# Substitutions in an antibody against a Coprothermobacter chemotaxis protein

The target is a chemotaxis protein from Coprothermobacter: MRYITYDLGERVYASELLSVKEIVLKEELRSIPGAQPWLLGVMALRGQLLPVIDLGFRLQGRPSQGDKVLVLDSERPVGFLVDDVRNIEDVGELKPLPLELPDNVKRFLVGSFFHGGDIVLVLDLKKVLTEQELSEVTAP

The starting antibody Fv, numbered sequentially along each chain: VH: EVQLLESGGGLVQPGGSLRLSCAASGFNFSSKRMNWVRQAPGKGLEWVSSISTNGRRKYYADSLKGRFTISRDNSKNTLYLQMNSLRAEDTAVYYCARQEQYDFDIWGQGTLVTVSS VL: QSVLTQPPSASGTPGQRVTISCTGTSSDIGFGILLSWYQQLPGTAPKLLIYGNNIRPSGVPNRFSGSKSGTSASLAISGLRSEDFADYYCGTSDLINSVTVFGGGTRLEIK

A model of the two together, with the target as the first chain:
Amino acid sequence: MRYITYDLGERVYASELLSVKEIVLKEELRSIPGAQPWLLGVMALRGQLLPVIDLGFRLQGRPSQGDKVLVLDSERPVGFLVDDVRNIEDVGELKPLPLELPDNVKRFLVGSFFHGGDIVLVLDLKKVLTEQELSEVTAP
Amino acid sequence: EVQLLESGGGLVQPGGSLRLSCAASGFNFSSKRMNWVRQAPGKGLEWVSSISTNGRRKYYADSLKGRFTISRDNSKNTLYLQMNSLRAEDTAVYYCARQEQYDFDIWGQGTLVTVSS
Amino acid sequence: QSVLTQPPSASGTPGQRVTISCTGTSSDIGFGILLSWYQQLPGTAPKLLIYGNNIRPSGVPNRFSGSKSGTSASLAISGLRSEDFADYYCGTSDLINSVTVFGGGTRLEIK
């Protein structure tokens, strides 16, 4: 299975490459009044509006510090702002999460693998928003 | 009107240093990734460096790592390139370019750097 | 290392159609990689001519068109004019590694 790896704060995460439609750069965002802190706003992408989620804030309560956005491959696309994107890794079977992790982060994770002696946490981008949250951020 | 204006080029001896500036106007500078691209006389375009919107991520062509430093000051709408340990092969016109996703959609006029004894 | 290969020159006569090729590996210009074209008139800065393989920015005449198939891309210029004398560069940006690569450039001469 191929994974895209990316940074959030001090940690390296990965997600299935096939779950990412594309990588784009964060451009000027239009804020949504009353939005949750993890919803940065919307940006134009080739004539369509893309909601942009602060993945660092959503997972760790700290704003992401980069300009790269992972666009979810779905019928209701959203973007996830990360600190940086590292590489694409081909990984066999995932290992269980070997470390005690906060429940608020663990609910998005599906496994782990090692790369270069470091643990990489595998995050399912489809789990980051609840169905209700997804419907709200993608509504017309 | 969207504009980029480079400055700071000139004649410098090998081993010397030079700092280029690029003044941006007519757009939200802090929302755009910025780049330096150079072109040696009679040669093609060569990407030099890019910098993220907040300046925290910096990227360089492999051949130039360690000698050049890109930076930006978003409060002054200005991009910089610090060039150290200059060599004759660094002689080129240096362009600053605004990045729109995968493309460089706005370019400055360039500033000439000549490295010669 | 990523490499985009262009012929060093091309030529045509006014009114004709010319194509300029850009070839790379599957990692450089293959599936999912977007390609741009830049025009550089003599003594001037480059100008974005085509992005997203085949999309013209506002202000670029429709006689310029781009295409991509596999690891090869082309810029076509129809209705050739004397002002089309320029150098033409293809380019790609890899947002995973934040690296940009240009082809070696093609000088188009109008005879």
């Amino acid at each position: 299975m191929r994974y895209i790896t990316y940074d959030l704060g001090e940690r390296v995460y990965a997600s299935e490459l096939l779950s990412v439609k594309e990588i784009v750069l964060k451009e000027e965002l239009r804020s949504i009044p009353g939005a949750q802190p993890w919803l940065l706003g919307v940006m134009a992408l080739r004539g369509q509006l893309l909601p942009v989620i602060d993945l660092g804030f959503r997972l760790q309560g700290r704003p992401s510090q980069g300009d790269k956005v992972l666009v979810l491959d779905s019928e209701r696309p959203v973007g996830f702002l990360v600190d940086d994107v590292r590489n694409i890794e081909d990984v066999g079977e995932l290992k269980p999460l070997p470390l005690e992790l906060p429940d608020n982060v663990k609910r998005f994770l599906v496994g782990s693998f090692f790369h270069g002696g470091d643990i990489v946490l595998v995050l399912d981008l489809k789990k980051v928003l609840t169905e209700q949250e997804l419907s709200e951020v993608t509504a017309p | 009107e969207v504009q980029l204006l480079e400055s700071g080029g000139g004649l410098v001896q090998p081993g010397g240093s030079l700092r280029l500036s690029c003044a941006a106007s007519g757009f939200n500078f802090s929302s755009k990734r910025m780049n330096w691209v150079r072109q040696a006389p009679g040669k093609g375009l060569e990407w030099v460096s890019s910098i993220s919107t907040n300046g925290r991520r910096k990227y360089y062509a492999d051949s130039l790592k360690g000698r050049f430093t890109i930076s930006r000051d978003n409060s002054k709408n200005t991009l910089y390139l610090q060039m150290n340990s200059l060599r004759a092969e660094d002689t080129a016109v240096y362009y600053c370019a605004r990045q729109e996703q995968y493309d460089f959609d706005i370019w400055g006029q360039g500033t000439l750097v000549t490295v010669s004894s | 290392q990523s490499v985009l290969t262009q012929p060093p020159s091309a030529s045509g006569t006014p009114g004709q159609r010319v194509t300029i090729s850009c070839t790379g590996t599957s990692s450089d210009i293959g599936f999912g990689i977007l390609l741009s074209w830049y025009q550089q008139l003599p003594g001037t800065a480059p100008k974005l001519l085509i992005y997203g393989n085949n999309i013209r920015p506002s202000g670029v005449p429709n006689r310029f068109s781009g295409s991509k198939s596999g690891t090869s891309a082309s810029l076509a210029i129809s209705g050739l004019r004397s002002e089309d004398f320029a150098d033409y560069y293809c380019g790609t940006s890899d947002l995973i590694n934040s690296v940009t690569v240009f082809g070696g450039g093609t000088r188009l001469e109008i005879k």

All structures and binding outcomes here are computed, not measured.

1. VH Tyr102, which hydrogen-bonds to the backbone of target Ile23, becomes Val. VL Ser98, which hydrogen-bonds to target Lys68, becomes Pro. Is the pair helpful, harmful or neutral? Very harmful to predicted binding. No reliable bound arrangement emerges, so contacts cannot explain the loss.

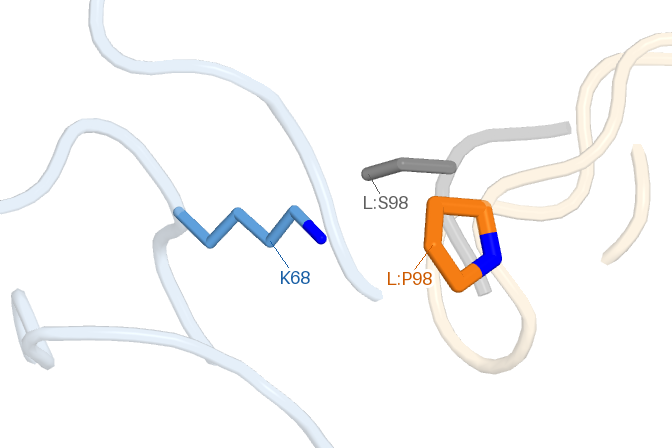
VL Ser98 to Pro beside target Lys68, with old side chains gray, new ones orange and target residues blue. The close-ups each come from a single predicted structure, whose polar contacts are dashed; the description keeps to bonds found in a majority of the models.

2. VL Leu34 has no lasting target contact. With Leu34 to Tyr, is binding expected to be tighter or looser? Tighter, and this becomes the incumbent. The tyrosine only grazes target Glu22, too little to explain the gain clearly.

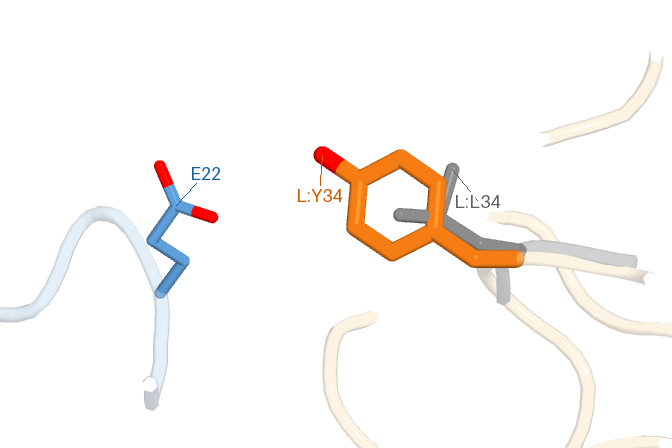
VL Leu34 to Tyr beside target Glu22.

3. VH Lys32 forms a salt bridge with target Glu27, while VH Glu100 holds a like charge near that acid. Does predicted binding survive Lys32 to Asn with Glu100 to Ser? Yes, it improves, and both are kept. VH Asn32 brushes target Glu27 and VH Ser100 hydrogen-bonds to it. VH Gln101 adds a backbone hydrogen bond there and packs against target Glu27 and Leu45. Relieving repulsion may outweigh losing the salt bridge, though neither substitution is tested alone.

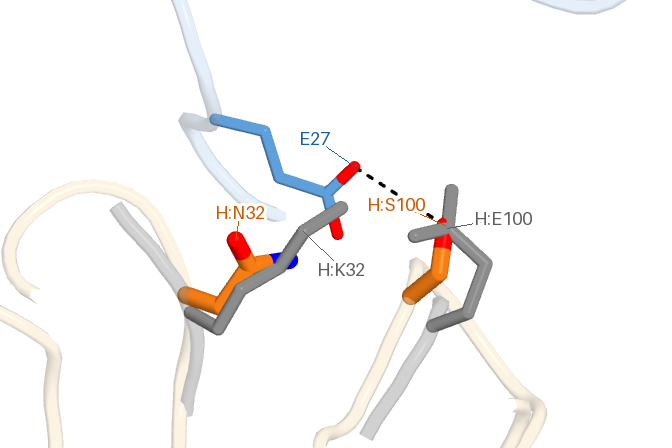
VH Glu100 to Ser and Lys32 to Asn around target Glu27.

4. VH Ser52 skims target Asp67, and VL Ser98 hydrogen-bonds to target Lys68. Does changing both to Thr help or hurt? It hurts predicted binding, and the incumbent stays. VH Thr52 rests against target Asp67 and VL Thr98 keeps the bond, but VL Ile96 leaves target Ile4. The added methyl groups may nudge the loops out of place.

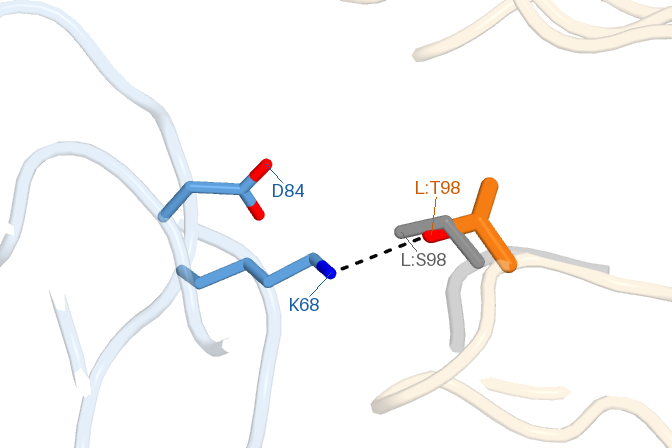
VL Ser98 to Thr near target Lys68 and Asp84.

5. VH Gln99 lies against target Leu25, and VH Ser100 hydrogen-bonds to target Glu27. How would you rate Gln99 to Glu with Ser100 to Tyr? Far worse in prediction, with no dependable model of the complex. Renewed negative charge near target Glu27, crowding by the ring, or both could be responsible.

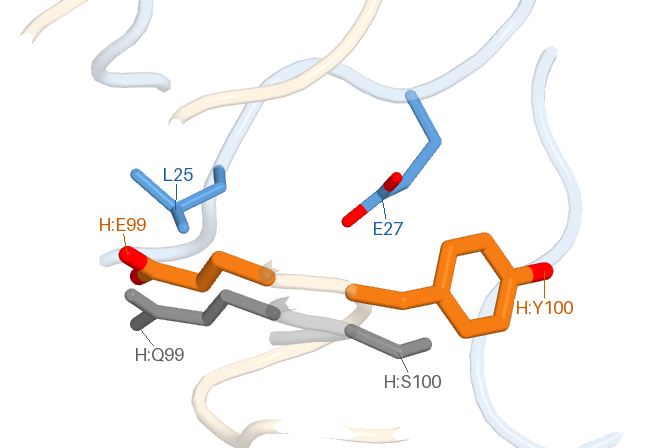
VH Gln99 to Glu and Ser100 to Tyr near target Leu25 and Glu27.

6. VH Tyr59 hydrogen-bonds to target Asp84. VL Leu95 covers target Ile23, Val24 and Leu25, its backbone bonding to target Lys68. Would Tyr59 to Gly with Leu95 to Phe tighten or loosen modelled binding? It loosens greatly. VH Gly59 loses contact, and VL Phe95 retains only target Ile23 and Lys68. VH Arg56, Gln99 and Ser100 also lose interactions, suggesting that the bulky ring or flexible glycine shifts the wider interface.

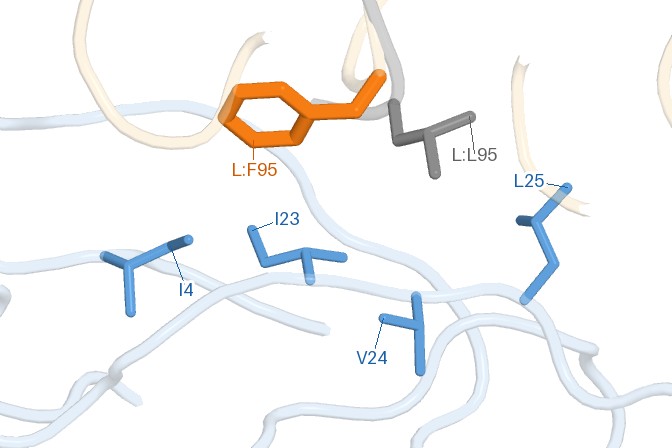
VL Leu95 to Phe near target Ile4, Ile23, Val24 and Leu25.

7. VL Ile29 touches target Leu17, Glu22 and Ile23, while VL Phe31 has no consistent partner. Does predicted binding withstand Ile29 to Val with Phe31 to Gly? Yes, about intact, and the incumbent stays. VL Val29 still reaches target Leu17 and Glu22, which apparently suffices.

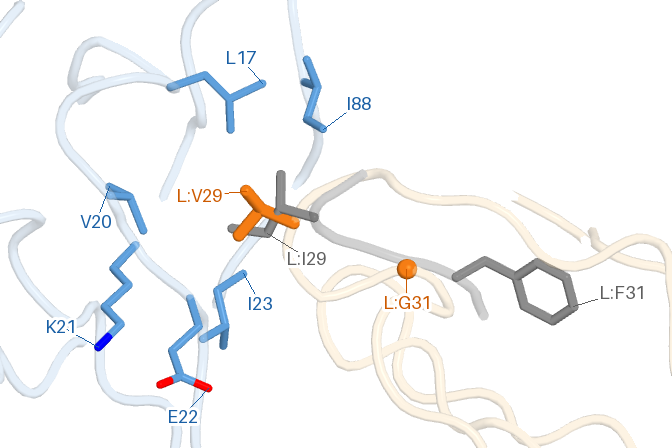
VL Ile29 to Val and Phe31 to Gly near target Leu17, Glu22 and Ile23.

8. VH Arg57 forms a salt bridge with target Asp84 and bonds to the backbone of target Asp83. VL Leu95 still meets target Ile23 through Leu25 and Lys68. Does Arg57 to Tyr with Leu95 to Pro help or hurt? It helps predicted binding, and both carry forward. VH Tyr57 lies across target Gly66, Asp83 and Asp84, while VL Pro95 touches only target Ile23. VL Ile29 and Phe31 gain packing against target Ile88 and Ile23 respectively, although VH Ser100 and VL Tyr34 lose hydrogen bonds. The ring's broad surface or a stiffer loop may compensate, but the two effects cannot be separated.

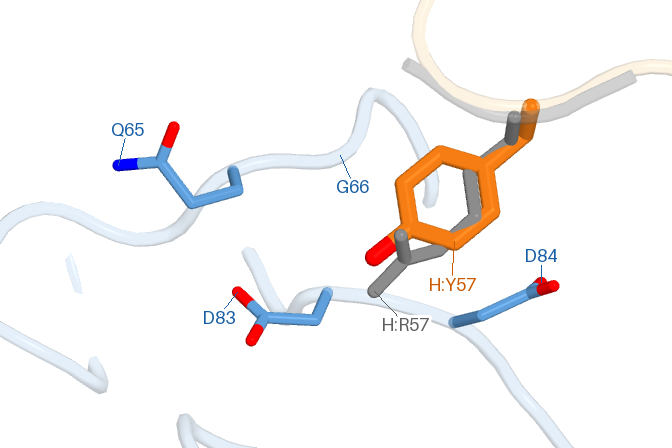
VH Arg57 to Tyr near target Gln65, Gly66, Asp83 and Asp84.

9. VH Tyr59 bonds to target Asp84, and VL Phe31 now rests on target Leu17, Glu22 and Ile23. Is Tyr59 to Ser with Phe31 to Arg helpful, harmful or neutral? Neutral in prediction, and not adopted. Neither new residue holds a contact, so both rings seem dispensable here. The missing tyrosine bond alone is therefore an unlikely explanation for trial 6.

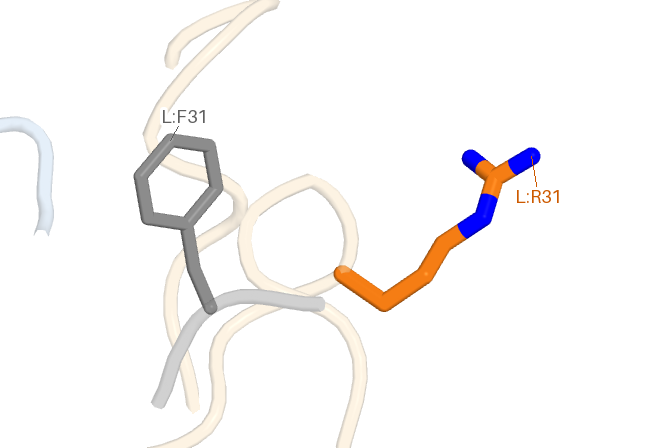
VL Phe31 to Arg, with the old binder overlaid on the new pose and no target residue near enough to draw.

10. VH Arg33 lies against target Leu25 and forms a salt bridge with target Asp67, close to the like charge of target Lys68. VH Tyr102 bonds to the backbone of target Ile23. Should Arg33 to Gly with Tyr102 to Asp bind more tightly or more loosely? Much more loosely, by prediction. Both positions disengage, and VL Ile96 loses its backbone bond to target Lys68. Losing arginine's reach and charge is a plausible cause, as is adding an acid near an acidic surface.

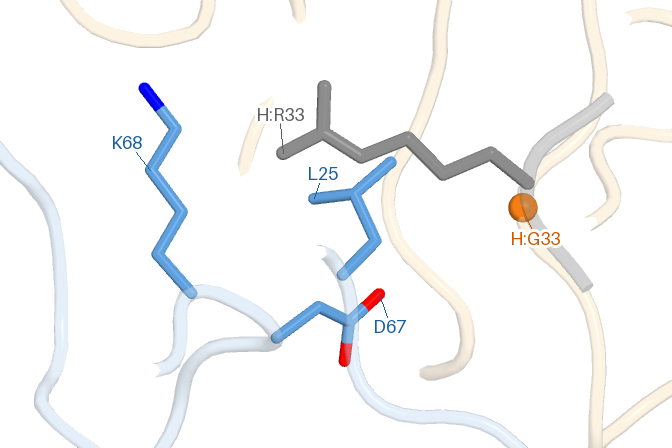
VH Arg33 to Gly near target Leu25, Asp67 and Lys68.

11. VH Arg56 leans on target Gln65 and hydrogen-bonds to it. Does computed binding survive Arg56 to Tyr? Yes, essentially unchanged, and the incumbent stays. Tyrosine keeps the packing without the bond, suggesting that the bond adds little.

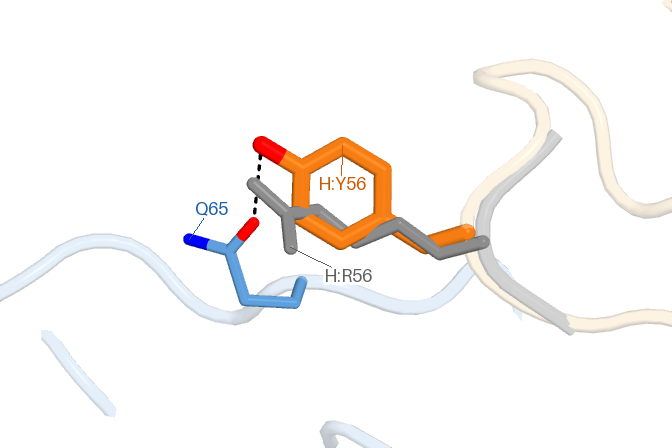
VH Arg56 to Tyr beside target Gln65.

12. VL Ile96 nestles against target Val85 and Ile88, its backbone bonding to target Lys68. Does Ile96 to Pro help or hurt? It hurts predicted binding badly. Proline keeps the bond but meets target Ile23 instead of that hydrophobic pair, and VL Ile29 also leaves target Ile88. Covering this patch probably matters, though proline may also distort the loop.

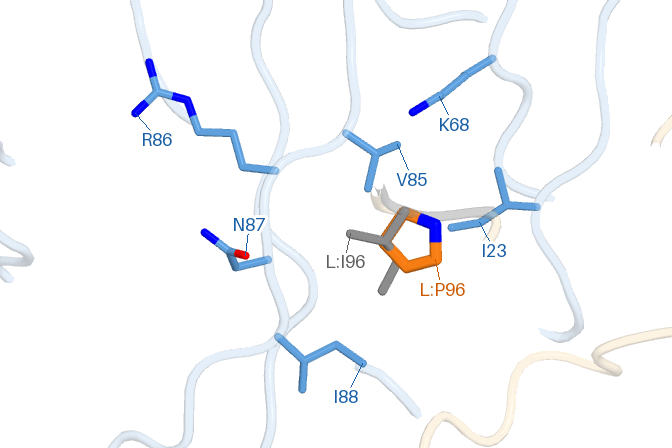
VL Ile96 to Pro near target Ile23, Lys68, Val85 and Ile88.

13. VH Arg33 engages target Leu25 and Asp67, and VL Ile96 engages target Lys68, Val85 and Ile88. How does Arg33 to Tyr with Ile96 to Leu rate? Far worse for predicted binding. VH Tyr33 preserves the packing but not the salt bridge. VL Leu96 touches target Ile4 and Ile88, giving up target Val85 and the backbone bond. Either the lost charge or the altered branching could explain the drop.

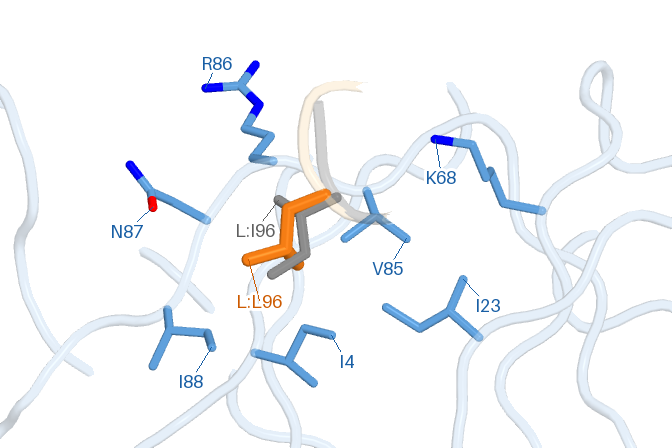
VL Ile96 to Leu near target Ile4, Lys68, Val85 and Ile88.

14. VH Tyr102 bonds to the backbone of target Ile23. Would Tyr102 to Ser alone tighten or loosen predicted binding? Neither, and it is not kept. Serine makes no lasting contact, while VH Ser100 regains its bond to target Glu27. The tyrosine appears replaceable, which casts suspicion on its partner substitutions in trials 1 and 10 without clearing Val or Asp here.

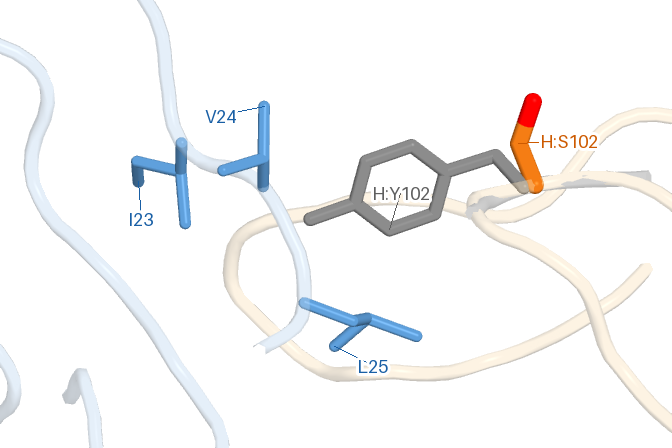
VH Tyr102 to Ser near target Ile23, Val24 and Leu25.

15. VH Tyr102 has that same backbone bond, and VL Tyr34 grazes target Glu22. Does modelled binding survive Tyr102 to Leu with Tyr34 to Val? Yes, at about the same level, so the incumbent stands. Neither replacement stays in contact, suggesting that neither ring is essential in this setting.

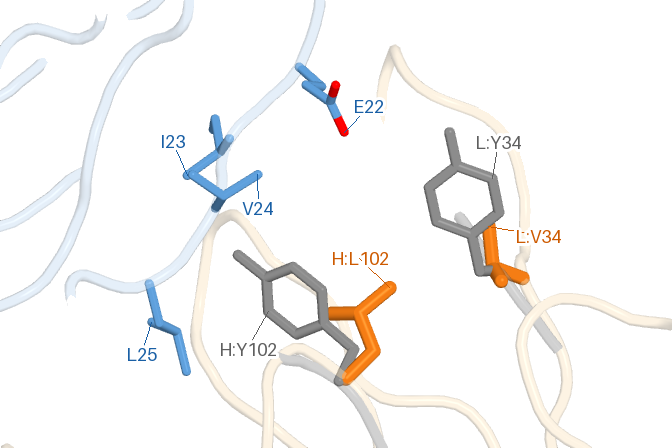
VH Tyr102 to Leu and VL Tyr34 to Val near target Glu22 through Leu25.

The best design comes from trial 8 and is predicted to bind far better than the start. It carries VH Lys32 to Asn, Glu100 to Ser and Arg57 to Tyr, with VL Leu34 to Tyr and Leu95 to Pro: VH: EVQLLESGGGLVQPGGSLRLSCAASGFNFSSNRMNWVRQAPGKGLEWVSSISTNGRYKYYADSLKGRFTISRDNSKNTLYLQMNSLRAEDTAVYYCARQSQYDFDIWGQGTLVTVSS VL: QSVLTQPPSASGTPGQRVTISCTGTSSDIGFGIYLSWYQQLPGTAPKLLIYGNNIRPSGVPNRFSGSKSGTSASLAISGLRSEDFADYYCGTSDPINSVTVFGGGTRLEIK

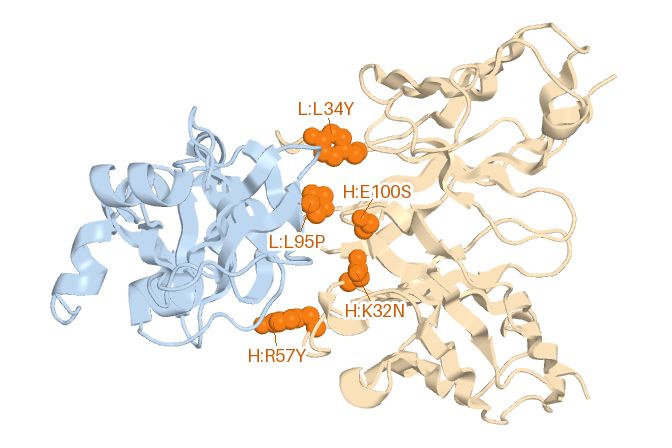
The final complex, with the target pale blue, the binder pale orange and side chains that differ from the start as orange spheres.

The predictions favor a binder that covers this target's hydrophobic patches and meets its acids with polar or positive side chains. The clearest preference is for Ile at VL 96, against target Val85 and Ile88. Arg at VH 33 also seems important, reaching target Leu25 and Asp67, although that evidence comes from paired substitutions. Near target Glu27, neutral polar residues are favored: VH Asn32, Ser100 and Gln101. An aromatic VH 57 and a compact Pro at VL 95 do well together, while VH 56, 59 and 102 and VL 31 tolerate some change.

The predictions argue against Pro at VL 96. Less certainly, they disfavor acids at VH 99 or 100, large rings at VH 100 or VL 95, and replacing the small VL Ser98 beside target Lys68.